# Antibody replacements against U-scoloptoxin(16)-Er7a

The target is U-scoloptoxin(16)-Er7a from Ethmostigmus rubripes.

Target sequence: WLSIGKIAIKDGKCDPKNGNLYAIGEKWYNDEDCFEITCVQGDKGSVAQQVASCPVHAVKPGCELVFPGGTYPKCCPYYECPNS

Starting antibody Fv, with the heavy chain (HC) and light chain (LC) each numbered sequentially: VH: QVQLVQSGAEVKKPGASVKVSCKASGYTYDYLYYHWVRQAPGQGLEWMGRILLLDGETKYAPRLQDRVTMTRDTSTSTVYMELSSLRSEDTAVYYCARTTASNVIKYWGQGTTVTVSS VL: DVVMTQSPLSLPVTLGQPASISCKSSQSLLDSKGNNLLHWFQQRPGQSPRRLIYKASNRSSGVPDRFSGSGSGTDFTLKISRVEAEDVGVYYCMQNFQLPYTFGQGTRLEIK

The predicted pose of the binder on its target:
Amino acid sequence: WLSIGKIAIKDGKCDPKNGNLYAIGEKWYNDEDCFEITCVQGDKGSVAQQVASCPVHAVKPGCELVFPGGTYPKCCPYYECPNS
Amino acid sequence: QVQLVQSGAEVKKPGASVKVSCKASGYTYDYLYYHWVRQAPGQGLEWMGRILLLDGETKYAPRLQDRVTMTRDTSTSTVYMELSSLRSEDTAVYYCARTTASNVIKYWGQGTTVTVSS
Amino acid sequence: DVVMTQSPLSLPVTLGQPASISCKSSQSLLDSKGNNLLHWFQQRPGQSPRRLIYKASNRSSGVPDRFSGSGSGTDFTLKISRVEAEDVGVYYCMQNFQLPYTFGQGTRLEIK
Repeated sequence: WLSIGKIAIKDGKCDPKNGNLYAIGEKWYNDEDCFEITCVQGDKGSVAQQVASCPVHAVKPGCELVFPGGTYPKCCPYYECPNS
Repeated sequence: QVQLVQSGAEVKKPGASVKVSCKASGYTYDYLYYHWVRQAPGQGLEWMGRILLLDGETKYAPRLQDRVTMTRDTSTSTVYMELSSLRSEDTAVYYCARTTASNVIKYWGQGTTVTVSS
Repeated sequence: DVVMTQSPLSLPVTLGQPASISCKSSQSLLDSKGNNLLHWFQQRPGQSPRRLIYKASNRSSGVPDRFSGSGSGTDFTLKISRVEAEDVGVYYCMQNFQLPYTFGQGTRLEIK
């Protein structure tokens, strides 16, 4: 899943307020929310953030939803079924 | 960015029901649990239950399961908690809270005060 | 139910000094993946709770580095290296290892 959003800008770069600045094409991660964020071209020569989030899977009755942790995409939740 | 906005304060008589809403804004996934947690005046936090946004699956605290119902409306990103057969000891602030991909609560609503008095 | 016991329940602290809060669970909170499902929340006066630490030792984004969590299994500690005036409030541990999820009874931190 991809979305584009506003982000703070400093010196023509994306500033996620994590102590670093990112040029267009550079990536960083939010492990709490399991996001991969990319600095991309914004409106009128500015920059924006592109957020990649986990895919949504269909409900699997009888299976357990597992939250594995780690960095995107390894942190994405998945179903674990008893007979797999 | 993620915000949880709850419905306003309620004053109820014993035996009545109350239904509190919690509307989410910002990013959301279907994999996230919404929890309800209450706090009586001067007391600690009590977990009431959770609902999975994806399928509406619920788990309730055993002490409340006969009186609590949680539902969701995915089209409005809103979850609801209804507590029936109210008693004076149900007077509390009711919080909705949401997990992240860690499956741990991070975001909290502003709280909804419910007062039950005769 | 998993019982979460905090100590102390009241913690007067001199500004700038360290503070330490204990949380003990009635059973191990260590899951099969090696995670301790113990979390810390702060509630300032008149405010909603705020997550400080998740899975025993992971600081939430936006939480100052003077807060740290440690421990494993049944014994956990929240530390504040240098207490500031804004740290006044009640601190709760919580487990999500086993239903029903439970909180500790809270530790009230005050500046003396």

All structures and binding effects described here come from computation, not from measurement.

## LC S61R

LC Ser61, in CDR-L2, hydrogen-bonds to target Glu32 through both its backbone and its side chain. The arginine mutant ranks about level with the starting design and is not kept. Only the backbone bond remains, and the added positive charge forms no steady salt bridge.

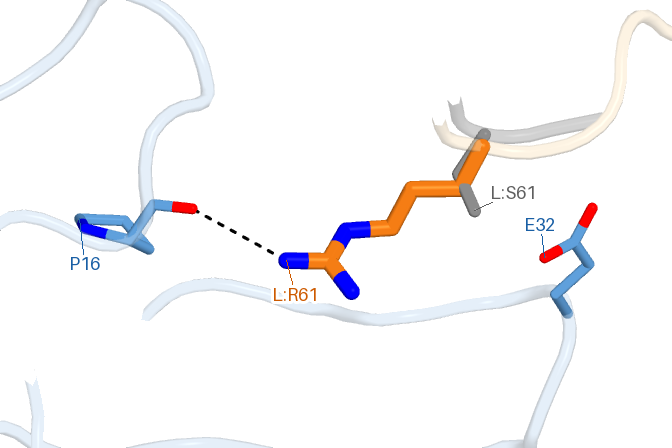
LC S61R near target Pro16 and Glu32, with the old side chain gray, the new one orange and target residues blue. Here and below, any dashes link polar atoms that lie close in one sampled model; the text goes by what most predictions agree on, which may be fewer bonds.

## HC D30S

In CDR-H1, HC Asp30 rests against target Val56. Serine makes little difference to the prediction, so aspartate stays. The smaller side chain still reaches Val56, suggesting that this contact needs no charge.

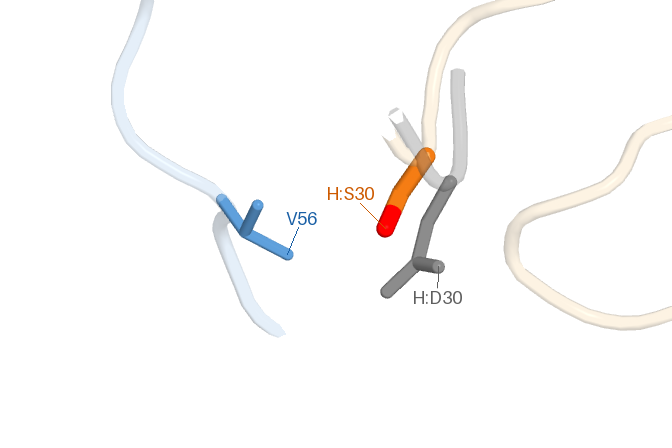
HC D30S beside target Val56.

## HC Y29T

HC Tyr29, also in CDR-H1, lies against the target strand residues Phe35 and Ser53. With threonine, the design performs about equally in silico, and the replacement is set aside. Thr29 makes no lasting contact, and HC Ala101 loses target Cys34, so the ring's packing seems dispensable.

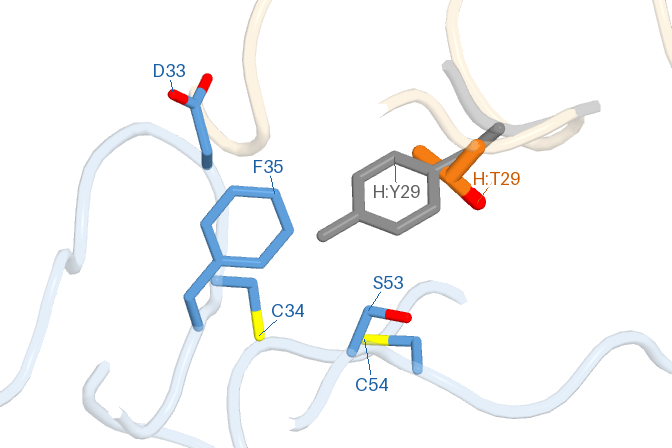
HC Y29T with target Asp33, Phe35 and Ser53.

## HC A101K + HC N103G

Both replacements fall in CDR-H3. HC Ala101 shares a backbone hydrogen bond with target Glu32 and touches Asp33 and Cys34, while HC Asn103 meets target Phe67. The mutant ranks far worse and is dropped. It cannot be placed reliably on the target, so there are no new contacts to interpret, and neither replacement can be blamed alone.

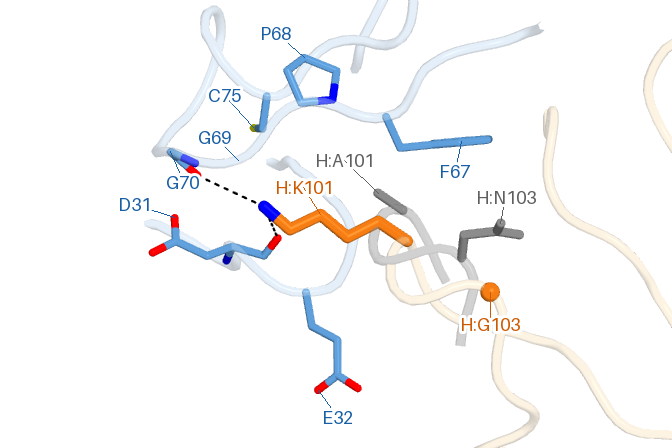
HC A101K + HC N103G with target Asp31, Glu32, Phe67 and Pro68.

## HC K106R

HC Lys106, in CDR-H3, lies against target Glu32 and forms a salt bridge with it. Arginine comes out ahead in the prediction, making this the best design so far.

The salt bridge persists, and Glu32 gains a hydrogen bond from HC Thr100 and a backbone bond with HC Ser102. Meanwhile, LC Ser61 loses its side-chain bond to Glu32, and HC Ala101 leaves target Cys34. Arginine's broad, flat charged group may hold the glutamate where the rest of CDR-H3 can engage it better.

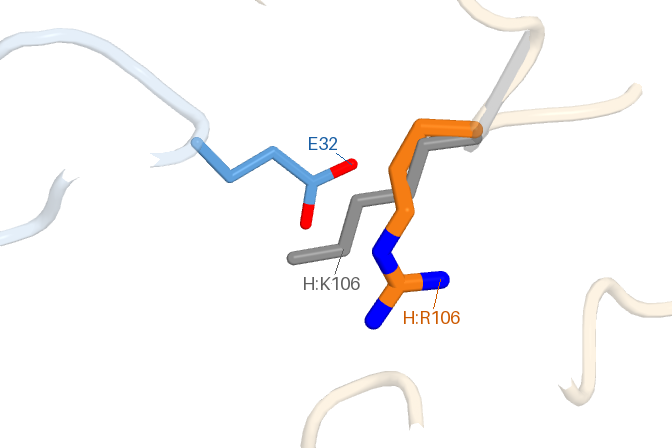
HC K106R beside target Glu32.

## HC A101R

HC Ala101 now touches target Asp33 and retains its backbone bond to Glu32. Arginine here underperforms by a wide margin in silico, so alanine stays. No dependable binding arrangement emerges. Because the mutant containing HC Lys101 fares similarly, a long, positive side chain probably does not fit here, despite the acidic residues nearby.

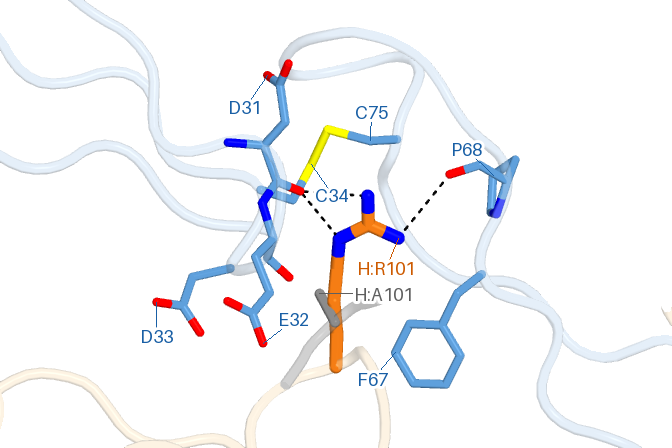
HC A101R with target Glu32, Asp33, Cys34 and Phe67.

## HC L52V

HC Leu52, in CDR-H2, makes a hydrophobic contact with target Leu65. The valine mutant ranks worse than the best design so far and is not kept. Shorter by a carbon, valine apparently cannot reach Leu65. Elsewhere, HC Leu54 loses target Tyr79 and HC Tyr27 loses target Asp33, although HC Arg98 gains a salt bridge to Asp33 and HC Tyr29 meets target Phe35.

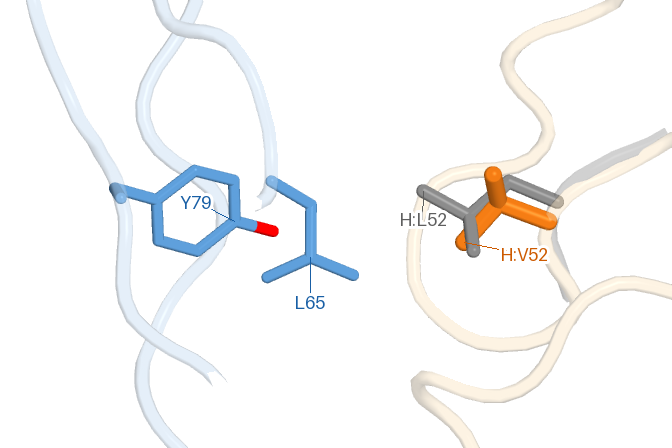
HC L52V with target Leu65 and Tyr79.

## HC N103I

HC Asn103 sits against the ring of target Phe67. Isoleucine comes out behind in the prediction and is dropped. It still touches Phe67, and HC Tyr31 gains contacts with target Pro55 and Phe67, but HC Leu52 and Leu54 lose target Leu65 and Tyr79, respectively. The branched side chain may shift the antibody at the expense of CDR-H2 packing.

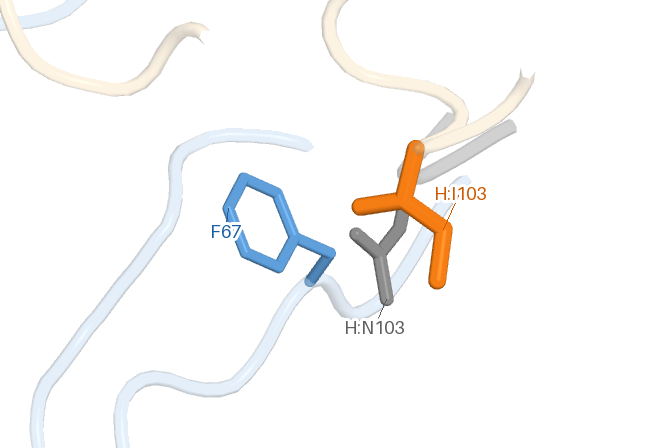
HC N103I beside target Phe67.

## HC T100R

HC Thr100, in CDR-H3, nestles against target Glu32 and Asp33, hydrogen-bonding to the backbone and side chain of Glu32. The arginine mutant underperforms in silico, so threonine remains.

Arg100 forms salt bridges with both acids, but the threonine's hydrogen bonds disappear, as does the bridge from HC Arg106. HC Tyr27 also loses its bond to Asp33, and HC Leu54 leaves target Tyr79. The added charge seems to displace a network that already fits well.

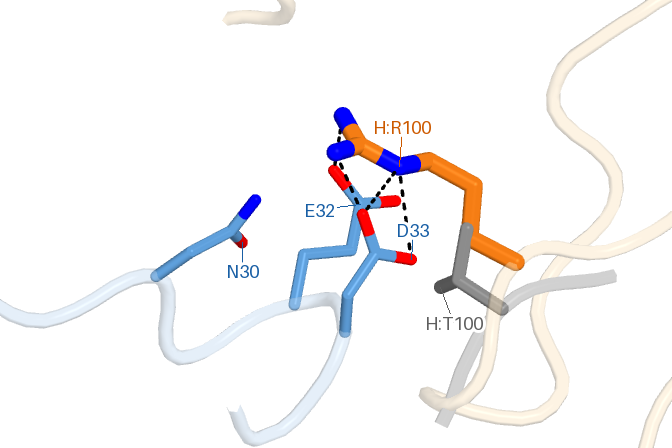
HC T100R with target Asn30, Glu32 and Asp33.

## LC Y54N

The framework residue LC Tyr54 flanks target Glu32. Asparagine leaves the ranking essentially unchanged and is not adopted. It has no steady target contact, HC Tyr31 loses target Val56, and HC Arg106 loses its salt bridge. The contacts do not explain why these losses cost so little.

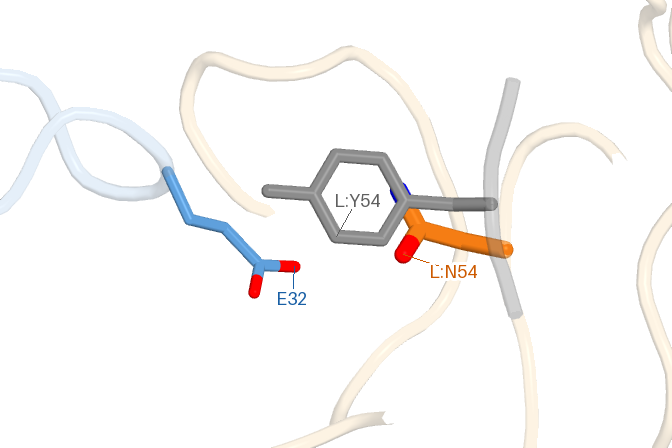
LC Y54N beside target Glu32.

## HC Y27I

HC Tyr27, in CDR-H1, touches target Asp33 and Phe35 and hydrogen-bonds to the former. The isoleucine mutant comes out about even, and tyrosine stays. Ile27 keeps only Phe35, which HC Tyr29 now touches too. Nonpolar contact with that ring may be all this position needs.

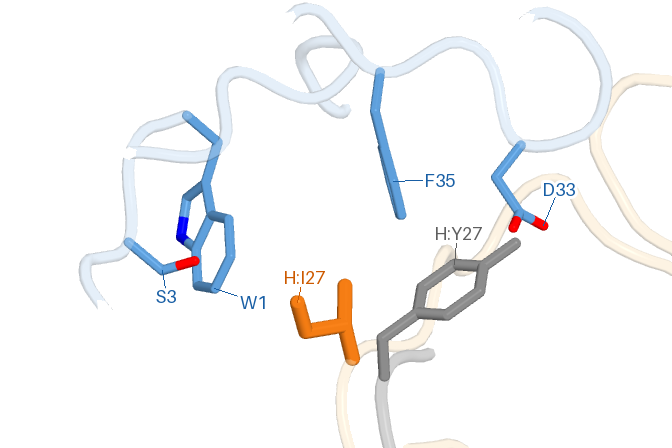
HC Y27I with target Trp1, Ser3, Asp33 and Phe35.

## HC Y29Q + HC E57K

In the best design so far, HC Tyr29 only grazes target Asp33 and Pro77, and HC Glu57, in CDR-H2, has no stable partner on the target. This mutant outperforms that design in silico, and both replacements are carried forward alongside HC K106R.

Gln29 hydrogen-bonds to target Ser53, and Lys57 forms a salt bridge with target Glu64. HC Tyr27 lets go of target Asp33, and HC Asp30 of target Val56. The gain could come from a better polar fit at position 29, from reversing a charge near Glu64, or from both.

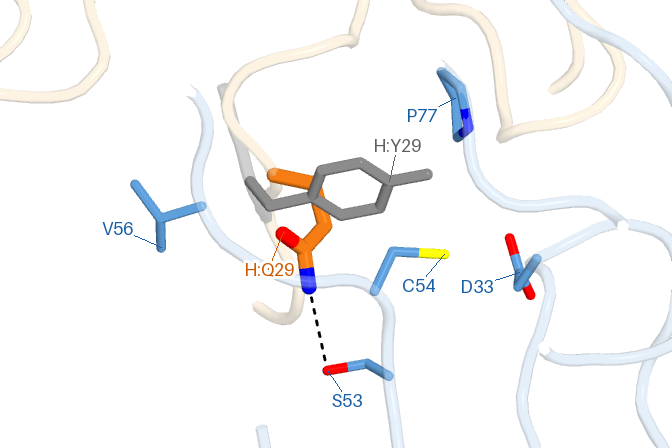
HC Y29Q with target Asp33, Ser53 and Pro77.

## HC R106A

HC Arg106 pairs with the negative charge of target Glu32. Cutting it back to alanine puts the mutant behind in the prediction, so arginine is retained. Ala106 makes no steady contact, and HC Thr100 loses its bond to the Glu32 side chain. This supports the idea that arginine helps position the glutamate for neighboring residues.

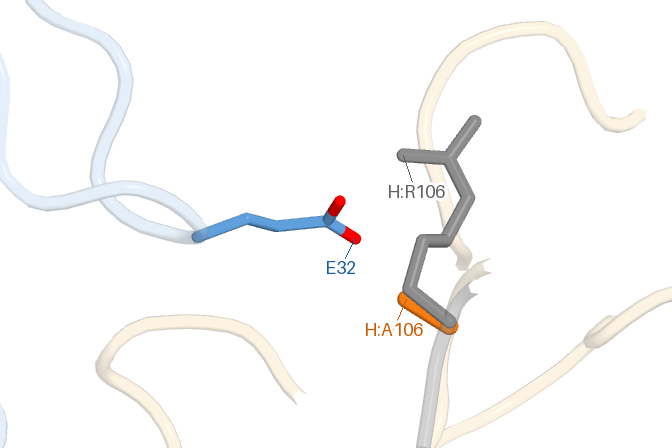
HC R106A beside target Glu32.

## HC D30K

HC Asp30 now hydrogen-bonds to the backbone and side chain of target His57. With lysine the design ranks worse, and the replacement is dropped. Lys30 finds no steady partner, while HC Gln29 loses target Ser53 and HC Leu54 loses target Tyr79. Lysine cannot accept hydrogen bonds as aspartate does, which likely matters here. The earlier tolerance of serine belongs to a design where Asp30 lacks these bonds.

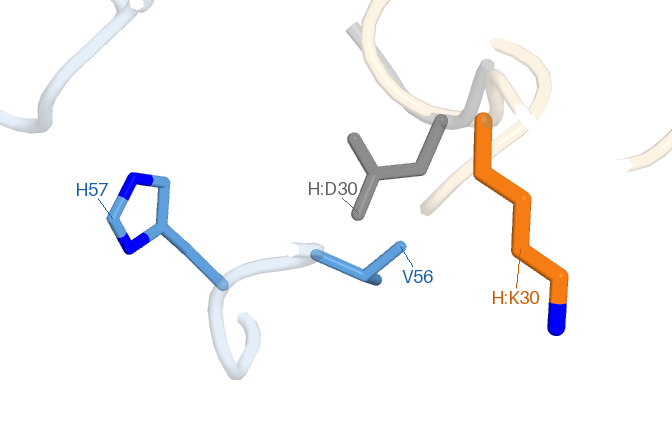
HC D30K with target Val56 and His57.

## HC Q29Y + HC D30L

HC Gln29 and Asp30 hydrogen-bond to target Ser53 and His57, respectively. Together, tyrosine and leucine underperform in silico, and neither is kept. Tyr29 leans on target Cys54 and Leu30 on target Val56, while HC Tyr31 gains contacts with target His57 and Leu65. The new contacts apparently do not repay the lost hydrogen bonds, though each replacement's share is unknown.

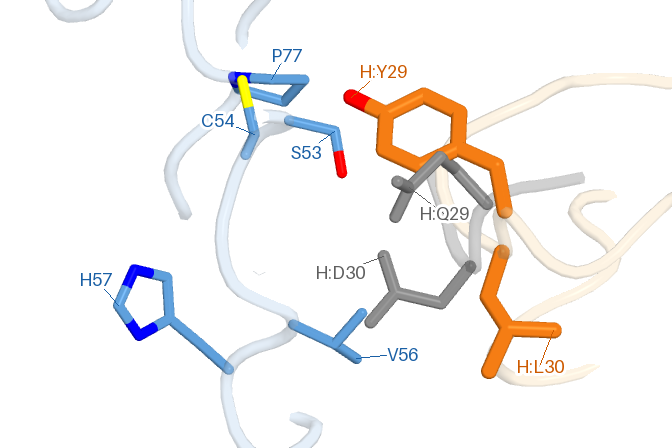
HC Q29Y + HC D30L with target Ser53, Cys54, Val56 and His57.

## HC Y31F

HC Tyr31, in CDR-H1, rests against target Cys54 and Pro77, with no hydrogen bond to the target in the current design. Phenylalanine ranks better, and the mutant becomes the best design so far. Its ring keeps both partners and adds target Phe67, while HC Asp30 regains target Val56. Removing the hydroxyl probably lets the ring settle more comfortably into this nonpolar patch.

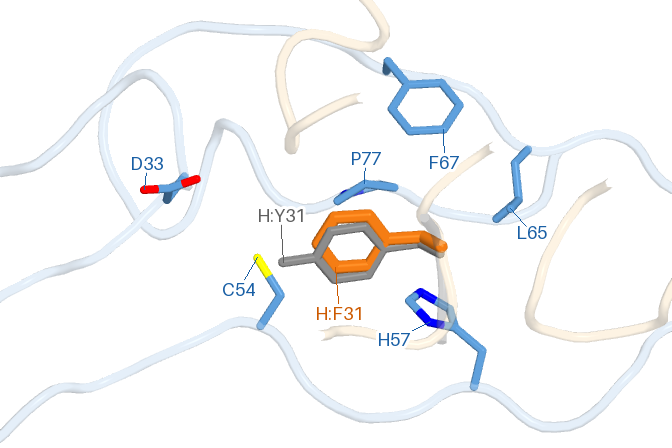
HC Y31F with target Cys54, Leu65, Phe67 and Pro77.

## HC Y27F

HC Tyr27 now touches only target Phe35. The prediction is about the same with phenylalanine, so tyrosine is retained. Phe27 preserves the contact, and LC Lys33 picks up target Pro68. As with isoleucine at this position, the hydroxyl appears unnecessary.

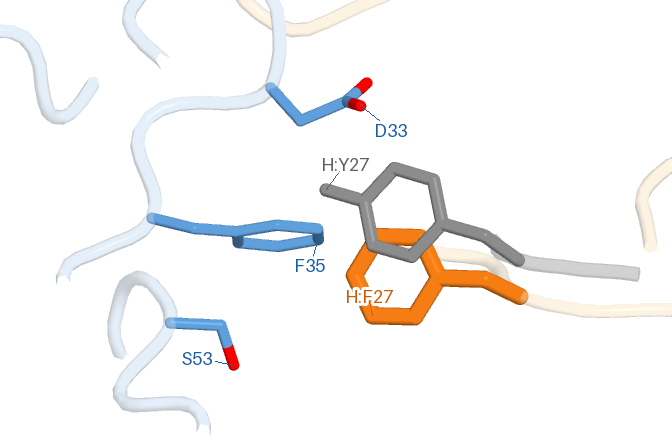
HC Y27F with target Asp33, Phe35 and Ser53.

## HC Y29Q + HC Y31F + HC E57K + HC K106R

The best design overall combines these replacements: VH: QVQLVQSGAEVKKPGASVKVSCKASGYTQDFLYYHWVRQAPGQGLEWMGRILLLDGKTKYAPRLQDRVTMTRDTSTSTVYMELSSLRSEDTAVYYCARTTASNVIRYWGQGTTVTVSS VL: DVVMTQSPLSLPVTLGQPASISCKSSQSLLDSKGNNLLHWFQQRPGQSPRRLIYKASNRSSGVPDRFSGSGSGTDFTLKISRVEAEDVGVYYCMQNFQLPYTFGQGTRLEIK

It ranks far better than the starting design, and its interface is predicted with moderate confidence. The salt bridge between HC Lys57 and target Glu64 is not among its steady contacts, so the role of that pairing remains uncertain.

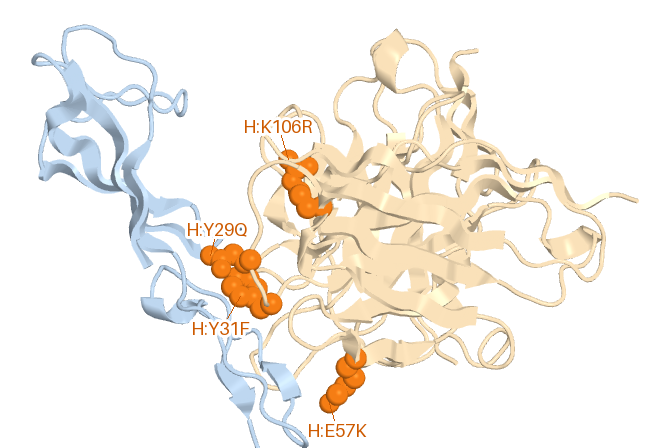
The whole final complex, with the target pale blue, the antibody pale orange and side chains that differ from the start as orange spheres.

## What this target wants from a binder

The predictions favor a closely fitted polar network around target Glu32. Arginine at HC 106 and LC 51 supplies positive charge, while HC Thr100 and the backbones of HC Ala101 and Ser102 supply hydrogen bonds. More charge is not automatically useful: arginine at HC 100 and long, basic side chains at HC 101 are best avoided.

On the target's nonpolar surface, the predictions favor phenylalanine at HC 31 against Cys54, Phe67 and Pro77, and the full reach of leucine at HC 52 against Leu65. Beside target Phe67, however, HC 103 does better with asparagine than with isoleucine.

In CDR-H1, the favored design pairs HC Gln29 with target Ser53 and HC Asp30 with target His57. Once those bonds are present, lysine at HC 30 or hydrophobic residues at both positions are predicted to weaken binding. HC 27 is more forgiving, accepting tyrosine, phenylalanine or isoleucine against target Phe35.